Some protein surfaces offer a binder one kind of chemistry; this one offers several at once. It has a greasy patch, strands and loops whose backbone is open to hydrogen bonding, and charged side chains of both signs around them. A good binder must bury hydrophobic side chains in the first, reach the second with polar groups, and match charges in the third, all from one small, rigid scaffold.

The target is a VOC family protein from Actinomycetes, and the binder is an 80-residue helical miniprotein. The structures here are computed, and every effect on binding comes from a structure prediction model, not from a bench experiment.

Target sequence: MQLHHLGWAVHSIEASREHFETQLGLPYEGAEEFPTLTVAFFRAGATLIELLEPKSDEDEVAQFLRERGEGIHHCAYLVDDVATALADAEAHGMSLMDTVPRPGSRGTTIGFVDPRRADRILVEYVREPVA
Starting binder sequence: SREKLERYFDELQREFDEADDADEQIIYALRMVQVLVRMGDRRSKRGAKRILRRVIRFLKENQGDFPEIVPFLERMDKLI

Predicted structure:
């Protein structure tokens, strides 16, 4: 599997932008708003760094920030078919957070699993849109 | 607090030692780097750089799923 992005929990995208864009040298590629979360995209070659800023104390990323601080929240793998990847993960003992594929950022299809062994390192499967 | 960070680091170390998937090991190691940087003292930062450099070496030697992040990690090493 190929890494598609790393999800990176932050308290504020605005406060973090100098670090990621200027100090780490990652081009900013915009942001997308969701009901409980803002996501900002920073390019690292063929991979993205996605900054995750929660809008609500009830969001899972907000809980992560309280318990663990800022840092890597999840990793996302590029797959040919998300439903197949979810089925394979379940067969290998992972807990499905998404039982069926759903829409993700930037037109993707996604599905999250929680590896039983790895507390709080979530795995996302991502399919890019096809023409 | 420092004590909370040390407990979290010990937890990450145990998870790293128990992981049998290289991708999981890489993620745990990178979280350990982040915790050590947050601790902030010179000894912790030296430990962070040691772990980070081992991850970078592993990724260069194993052309698996993660090779695209090596330049990003090398930049992190310089900033620590």
């Amino acid at each position: 599997m190929q890494l598609h992005h790393l999800g990176w929990a932050v308290h504020s995208i605005e406060a973090s932008r100098e670090h990621f864009e200027t100090q780490l040298g990652l081009p900013y590629e915009g942001a997308e708003e969701f009901p409980t979360l803002t996501v900002a995209f920073f390019r690292a070659g063929a991979t993205l760094i996605e900054l995750l800023e929660p809008k609500s104390d009830e969001d899972e990323v907000a809980q992560f920030l309280r318990e663990r601080g800022e840092g890597i929240h999840h990793c996302a793998y590029l797959v040919d078919d998300v439903a197949t990847a979810l089925a394979d993960a379940e067969a290998h003992g992972m807990s499905l957070m998404d039982t069926v594929p759903r829409p993700g950022s930037r037109g993707t299809t996604i599905g999250f699993v929680d590896p039983r062994r790895a507390d709080r390192i979530l795995v996302e499967y991502v399919r890019e849109p096809v023409a | 607090s420092r004590e909370k960070l040390e407990r979290y680091f010990d937890e990450l170390q145990r998870e790293f030692d128990e992981a049998d998937d290289a991708d999981e090991q890489i993620i745990y190691a990178l979280r350990m780097v982040q915790v050590l940087v947050r601790m902030g003292d010179r000894r912790s930062k030296r430990g962070a750089k040691r772990i980070l450099r081992r991850v970078i070496r592993f990724l260069k030697e194993n052309q698996g799923d993660f090779p695209e992040i090596v330049p990003f990690l090398e930049r992190m090493d310089k900033l620590i």

On the target, W8, L24, L26 and I49 form much of the greasy patch. The stretch from R68 to I72 exposes backbone, and R117 and D119 supply opposite charges. On the binder, helix 1 lies near R68 and D119, helix 2 runs along the exposed backbone, and helix 4, with the loop before it, covers the greasy patch. Each design below changes the parent sequence, meaning the best one so far. A substitution is carried forward only if it is predicted to improve binding.

For the F66→L variant, we'd expect binding to be much weaker than the parent sequence's. F66 sits in the loop before helix 4 and packs on the target's L3 and Y77. The model finds no reliable placement for the variant, so its new contacts can't be read. Leucine is also hydrophobic, but it is smaller and has no aromatic ring, which may be what this spot misses.

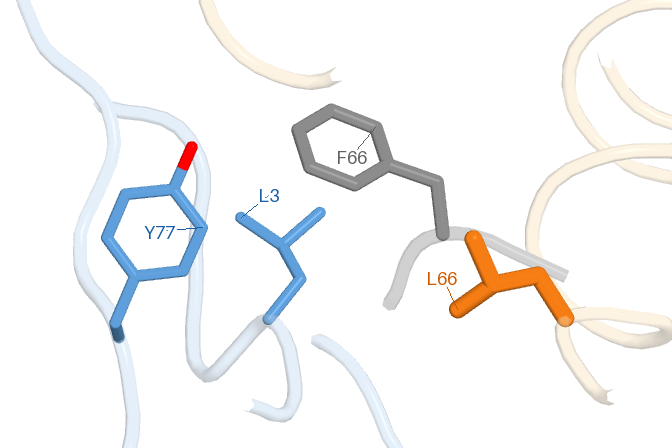
Close-up of F66→L laid onto the earlier design's pose, with the old side chain in gray, the new one in orange and target residues L3 and Y77 in blue. Only one of the repeated predictions is pictured each time, with dashes for its possible hydrogen bonds; the text goes by what most predictions agree on, which may be fewer bonds.

With Y8→L, predicted binding comes out much weaker than for the parent sequence. Y8, on helix 1, lies against the target's R68. With leucine, the binder no longer settles into a trustworthy pose. An aromatic ring can sit favorably against a positively charged arginine, and leucine offers no such partner, a plausible reason for the loss.

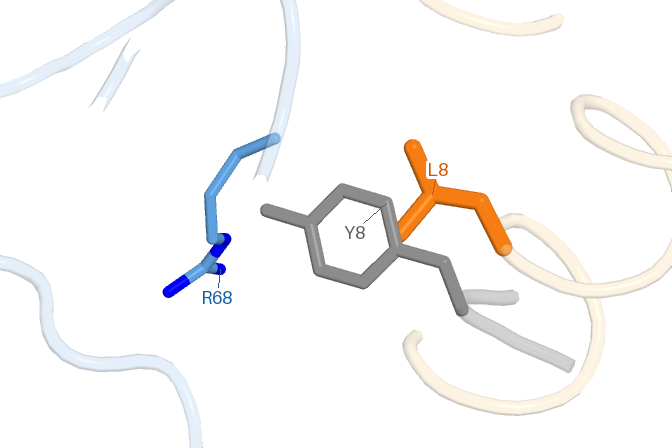
Close-up of Y8→L beside target residue R68.

Annotation // R31→Y // probably a much worse binder, as modelled. R31, in the middle of helix 2, packs on the target's F64 and I121, and its side chain hydrogen-bonds to the backbone of I72, H73 and R120. The variant has no dependable pose. Tyrosine lacks arginine's positive charge and several hydrogen-bonding groups, so it probably can't replace that network.

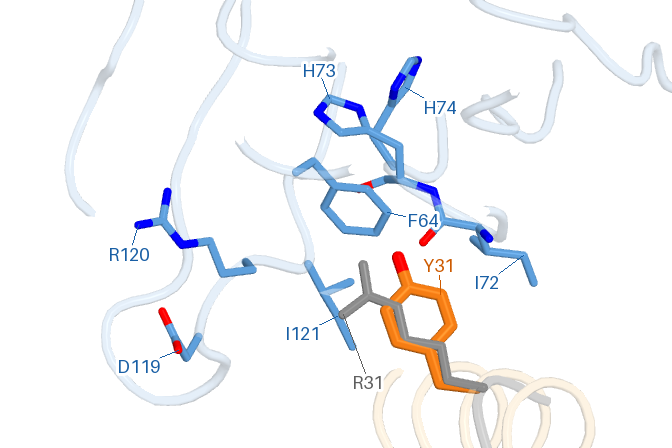
Close-up of R31→Y laid onto the earlier design's pose, with target residues F64, I72, H73, H74, D119, R120 and I121.

R31→D within the binding region of the binder is predicted to strongly disfavor binding to the target. The contacts at stake are the same: packing on F64 and I121, and hydrogen bonds to three backbone positions. Again the model can't place the binder confidently. Aspartate is short and negatively charged, so it likely loses both the reach and the charge of arginine.

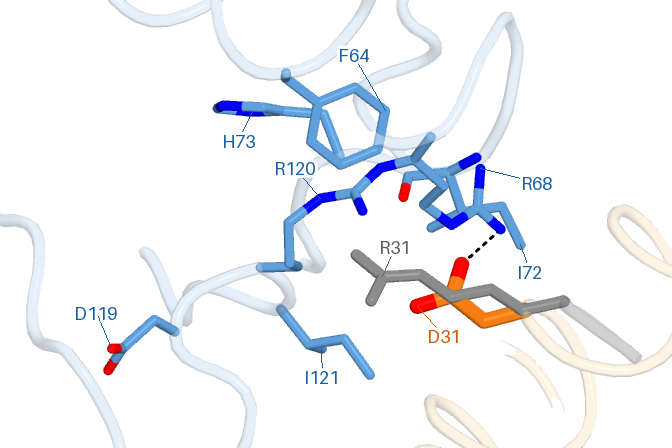
Close-up of R31→D, with target residues F64, R68, I72, H73, D119, R120 and I121.

For the E68→G variant, the predicted strength of binding grows. E68, in the loop before helix 4, packs on the target's A46; G68 only grazes A44, G45 and A46. Elsewhere, the binder's E18 gains a salt bridge with R117 and R31 packs on I72, while F66 loses Y77. Glycine may help by removing a charged, bulky side chain from beside small, nonpolar residues. E68→G joins the parent sequence.

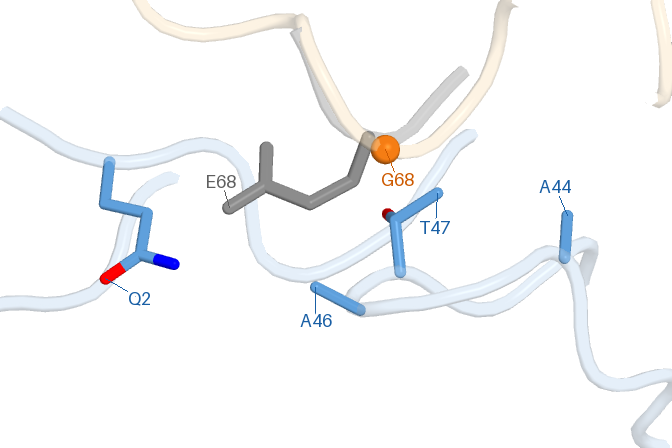
Close-up of E68→G, with target residues Q2, A44, A46 and T47.

In the G68→I variant, the binder's hold on the target is predicted to be much weaker. This changes the same loop position, where glycine makes only light contact with A44, G45 and A46. With isoleucine, no reliable pose emerges. A bulky, branched side chain probably crowds a place where the target comes close.

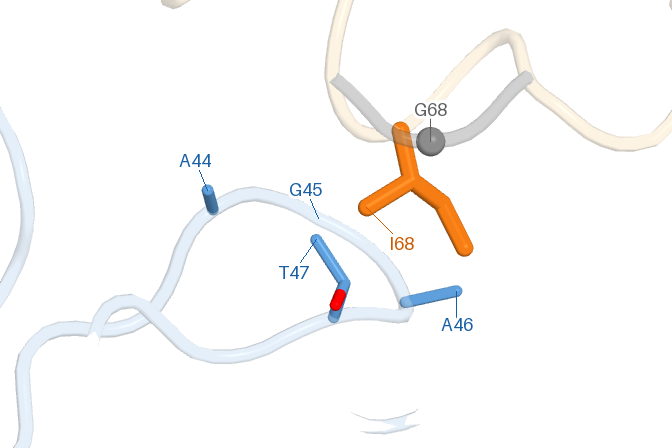
Close-up of G68→I laid onto the earlier design's pose, with target residues A44, G45, A46 and T47.

For the Y28→L variant, we'd expect binding to be weaker than the parent sequence's. Y28, on helix 2, packs on the target's I121, and L28 does too. The binder's Q34 even gains packing on I72. The listed contacts therefore don't explain the drop; the lost aromatic ring and hydroxyl are the obvious differences.

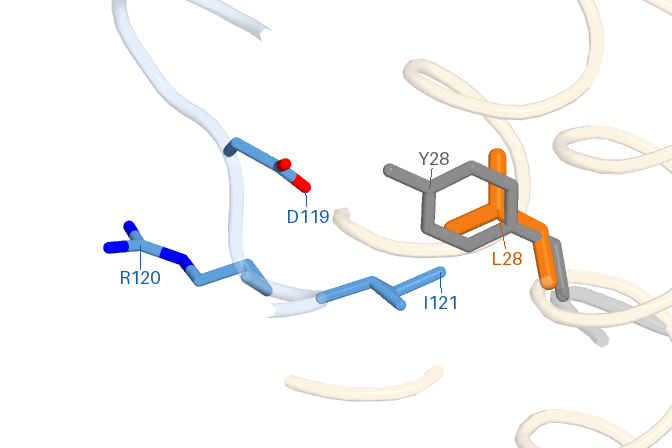
Close-up of Y28→L, with target residues D119, R120 and I121.

With R75→Q, predicted binding comes out weaker than for the parent sequence. R75, on helix 4, packs on the target's L24, and Q75 keeps that contact. The only other change is that the binder's E11 no longer sits close to the like-charged D119, which should hardly hurt. The contacts leave the result unexplained, though glutamine is shorter and uncharged.

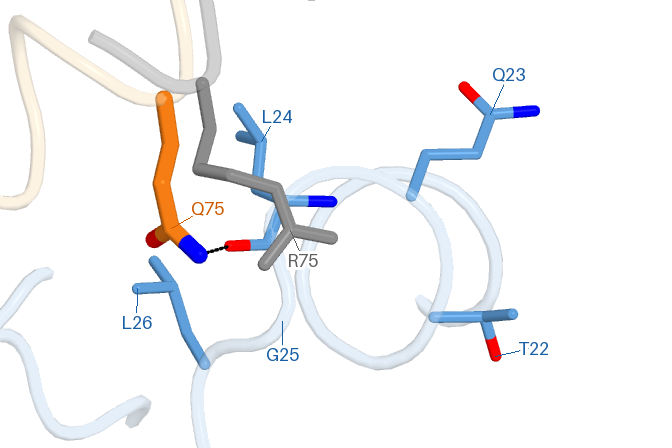
Close-up of R75→Q, with target residues T22, Q23, L24, G25 and L26.

Annotation // L79→H // probably a worse binder, as modelled. L79, near the end of helix 4, packs on the target's Q23 and L24. H79 keeps both contacts and adds a side-chain hydrogen bond to the backbone of Q23, while M76 gains packing on W8. Against that, E18 loses its salt bridge with R117. Histidine's polarity may also suit L24 less well than leucine does.

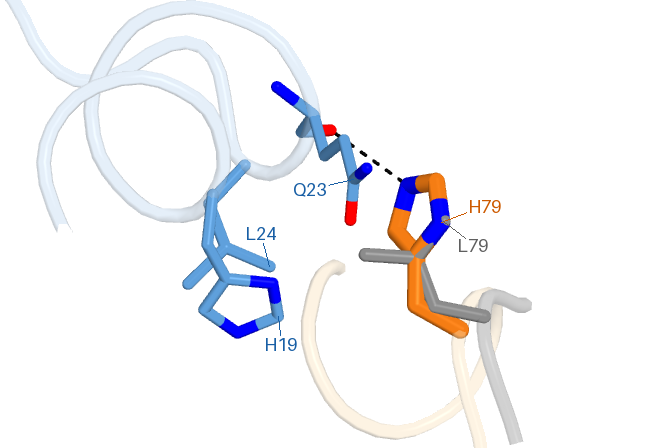
Close-up of L79→H, with target residues H19, Q23 and L24.

R38→Y within the binding region of the binder is predicted to strongly disfavor binding to the target. R38, toward the end of helix 2, uses its side chain to hydrogen-bond to the backbone of R68 and E70. The tyrosine variant has no trustworthy pose. With one hydroxyl in place of a charged group that can form several hydrogen bonds, tyrosine probably can't serve both positions.

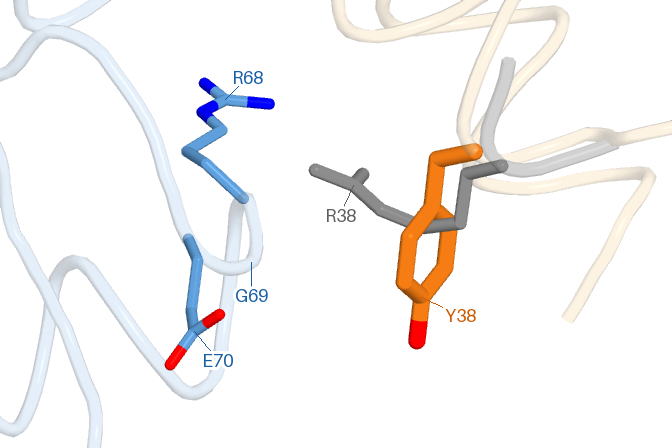
Close-up of R38→Y, with target residues R68, G69 and E70.

For the F72→E variant, the predicted strength of binding shrinks sharply. F72, on helix 4, packs on the target's W8, L24, L26 and I49, the heart of the greasy patch. The model can't place the glutamate version with confidence. Burying a negative charge among hydrophobic side chains is costly, which likely accounts for the result.

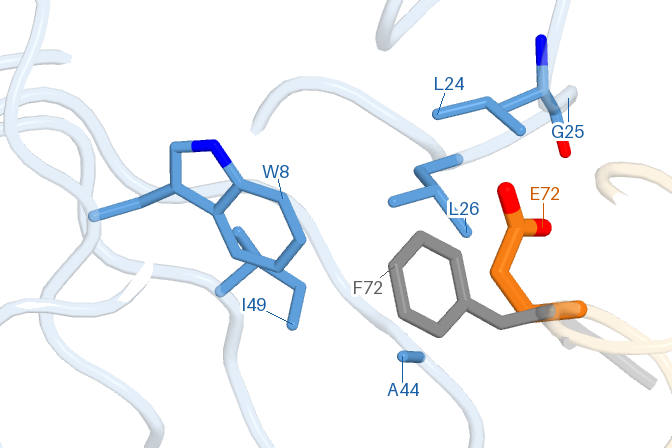
Close-up of F72→E laid onto the earlier design's pose, with target residues W8, L24, G25, L26, A44 and I49.

In the Q34→F variant, the binder's hold on the target is predicted to be much weaker. Q34, on helix 2, packs on the target's W8 and G71. With phenylalanine, no dependable pose appears. Phenylalanine is bulkier and can't hydrogen-bond through its side chain, so either poor fit or lost polarity could be to blame.

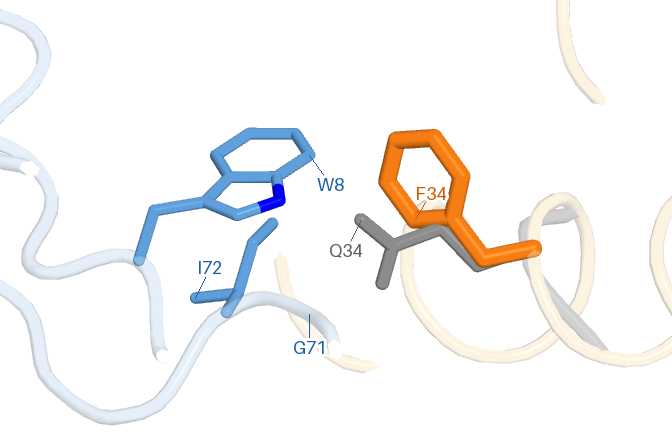
Close-up of Q34→F laid onto the earlier design's pose, with target residues W8, G71 and I72.

For the F66→Q variant, we'd expect binding to be weaker than the parent sequence's. Q66 still packs on the target's L3, as F66 does. R31 gains packing on F64 and Q34 on I72, but D23 loses its hydrogen bond to Y77, and D65 loses a backbone-to-backbone one with L3. Like leucine earlier, glutamine lacks the aromatic ring, the likeliest shared fault.

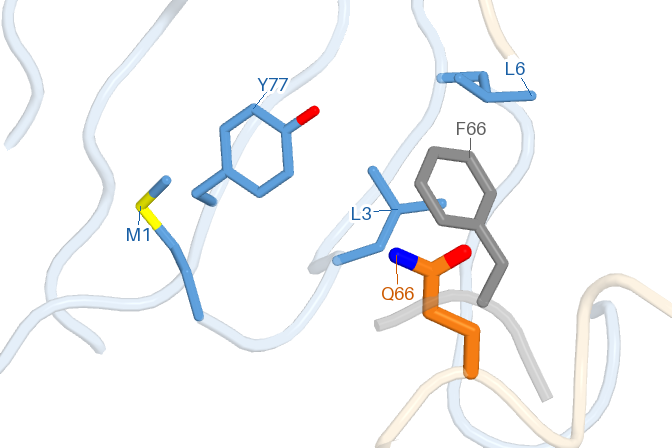
Close-up of F66→Q, with target residues M1, L3, L6 and Y77.

With R38→H, predicted binding comes out much weaker than for the parent sequence. R38's hydrogen bonds to the backbone of R68 and E70 disappear, and H38 has no lasting contact with the target. Y8 and L12 gain packing on D119, and E24 gains a salt bridge with R117, but K4 loses its hydrogen bond to the backbone of R66 and E18 its salt bridge with R117. Histidine is shorter than arginine and probably falls short.

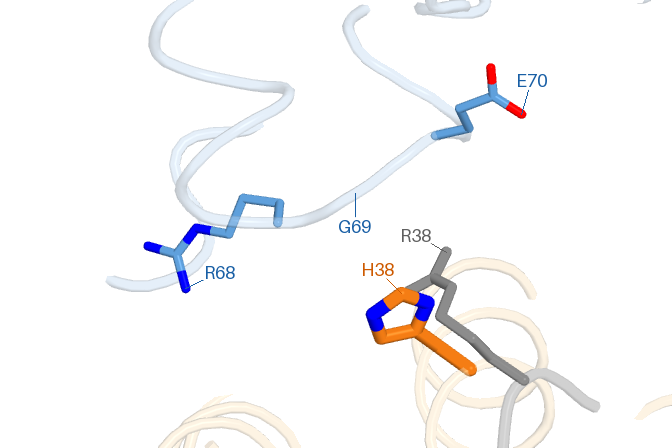
Close-up of R38→H, with target residues R68, G69 and E70.

Annotation // Y8→I // probably a worse binder, as modelled. I8 still packs on the target's R68, and I27 gains packing on C75, while D23 loses its hydrogen bond to Y77. As with leucine, the aromatic ring is gone, so isoleucine can touch R68 but can't offer it the same favorable partner.

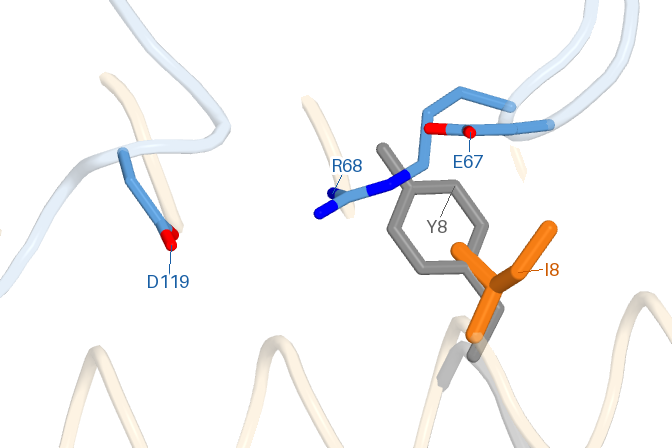
Close-up of Y8→I, with target residues E67, R68 and D119.

R31→H within the binding region of the binder is predicted to strongly disfavor binding to the target. In this parent sequence, R31 hydrogen-bonds to the backbone of I72 and H73 and packs on I72 and I121. The variant yields no reliable pose. Histidine is shorter and mostly uncharged at neutral pH, so it shares the shortcomings of tyrosine here.

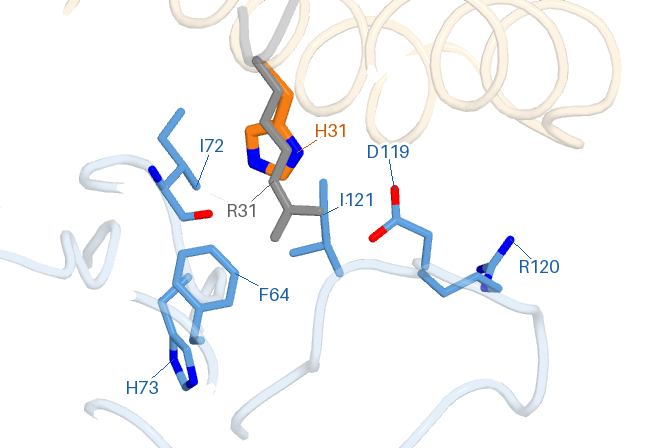
Close-up of R31→H laid onto the earlier design's pose, with target residues F64, I72, H73, D119, R120 and I121.

For the A19→Y variant, the predicted strength of binding persists, about level with the parent sequence. A19, in the loop after helix 1, only brushes R117; Y19 packs on R116. E15 gains a salt bridge with R120, but E18 loses its own with R117, D23 its hydrogen bond to Y77, and R31 one to the backbone of H73. Gains and losses may roughly cancel. The substitution is not kept.

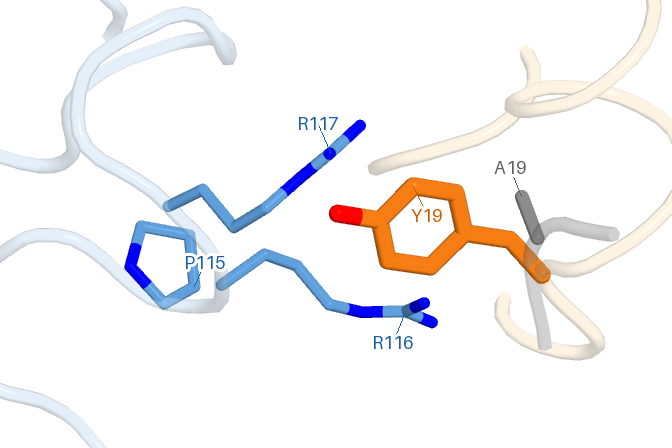
Close-up of A19→Y, with target residues P115, R116 and R117.

In the E15→G variant, the binder's hold on the target is predicted to be stronger. E15, on helix 1, forms a salt bridge with R117, while G15 hardly meets it. E24 takes up a salt bridge with R117 instead, Y8 and L12 pack on D119, and E11 is no longer close to that like charge. D23 loses its bond to Y77, and L30 its packing on I72. The regained charge pairing and eased repulsion may outweigh these losses. E15→G joins E68→G in the parent sequence.

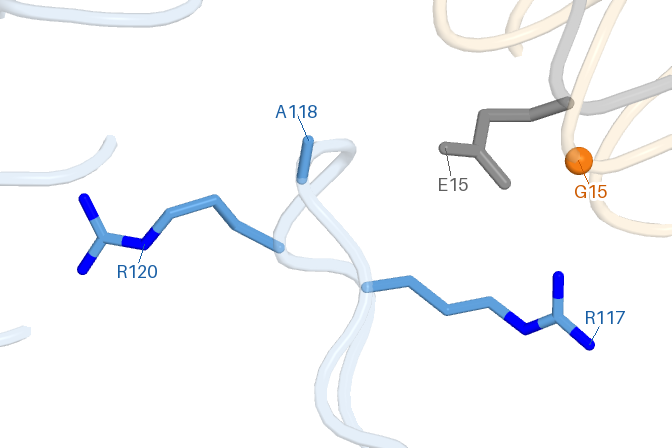
Close-up of E15→G, with target residues R117, A118 and R120.

For the F72→M variant, we'd expect binding to be stronger than the parent sequence's. M72 keeps the packing on L24, L26 and I49 but gives up W8 and A44. I69 gains packing on T47 and R75 on G25, while Q34 loses W8 and L79 loses L24. Methionine is hydrophobic and flexible, so it may fit the patch while letting its neighbors settle. F72→M is carried forward too.

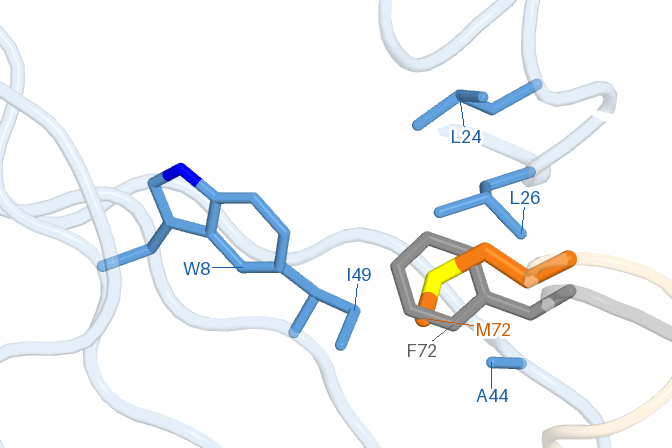
Close-up of F72→M, with target residues W8, L24, L26, A44 and I49.

This last design is the best overall. It carries E15→G/E68→G/F72→M, and its binding is predicted to be far stronger than the starting binder's, with a confidently modelled interface.

Final binder sequence: SREKLERYFDELQRGFDEADDADEQIIYALRMVQVLVRMGDRRSKRGAKRILRRVIRFLKENQGDFPGIVPMLERMDKLI

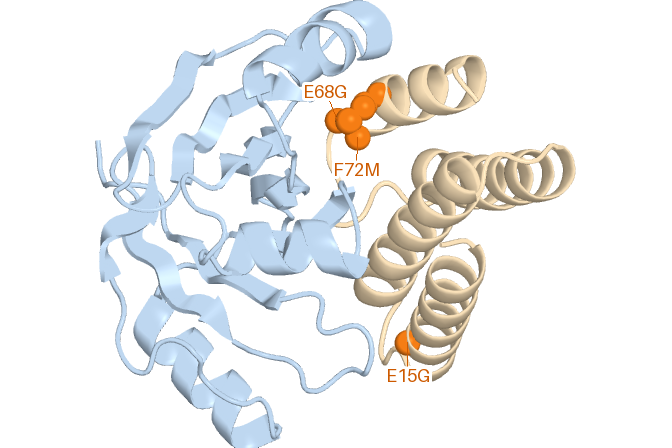
The whole final complex, with the target in pale blue, the binder in pale orange and the side chains that differ from the start as orange spheres.

What does this target want from a binder? The predictions favor long, positively charged side chains on helix 2, facing the exposed backbone from R68 to I72. Arginine at 31 and 38 does this job, and every replacement tried at either position is predicted to cost a great deal. Between them, glutamine at 34 is favored over phenylalanine.

Aromatic rings are favored at 8, against R68, and at 66, against L3; aliphatic replacements at 8, and leucine or glutamine at 66, all do worse. Tyrosine at 28 also beats leucine, though the contacts don't say why. On helix 4, position 72 needs a hydrophobic side chain, with methionine favored over phenylalanine and glutamate to be avoided. Arginine at 75 and leucine at 79 are favored over the single alternatives tried, for less certain reasons.

Small is best at 68, where the target's A44, G45 and A46 come close: glycine beats both glutamate and isoleucine. Glycine is also favored at 15, even though it gives up a salt bridge, perhaps because E24 can pair with R117 instead. Position 19 seems tolerant. In general, the predictions warn against burying charge in the greasy patch, crowding the loop at 68, and shortening the arginines that reach for backbone.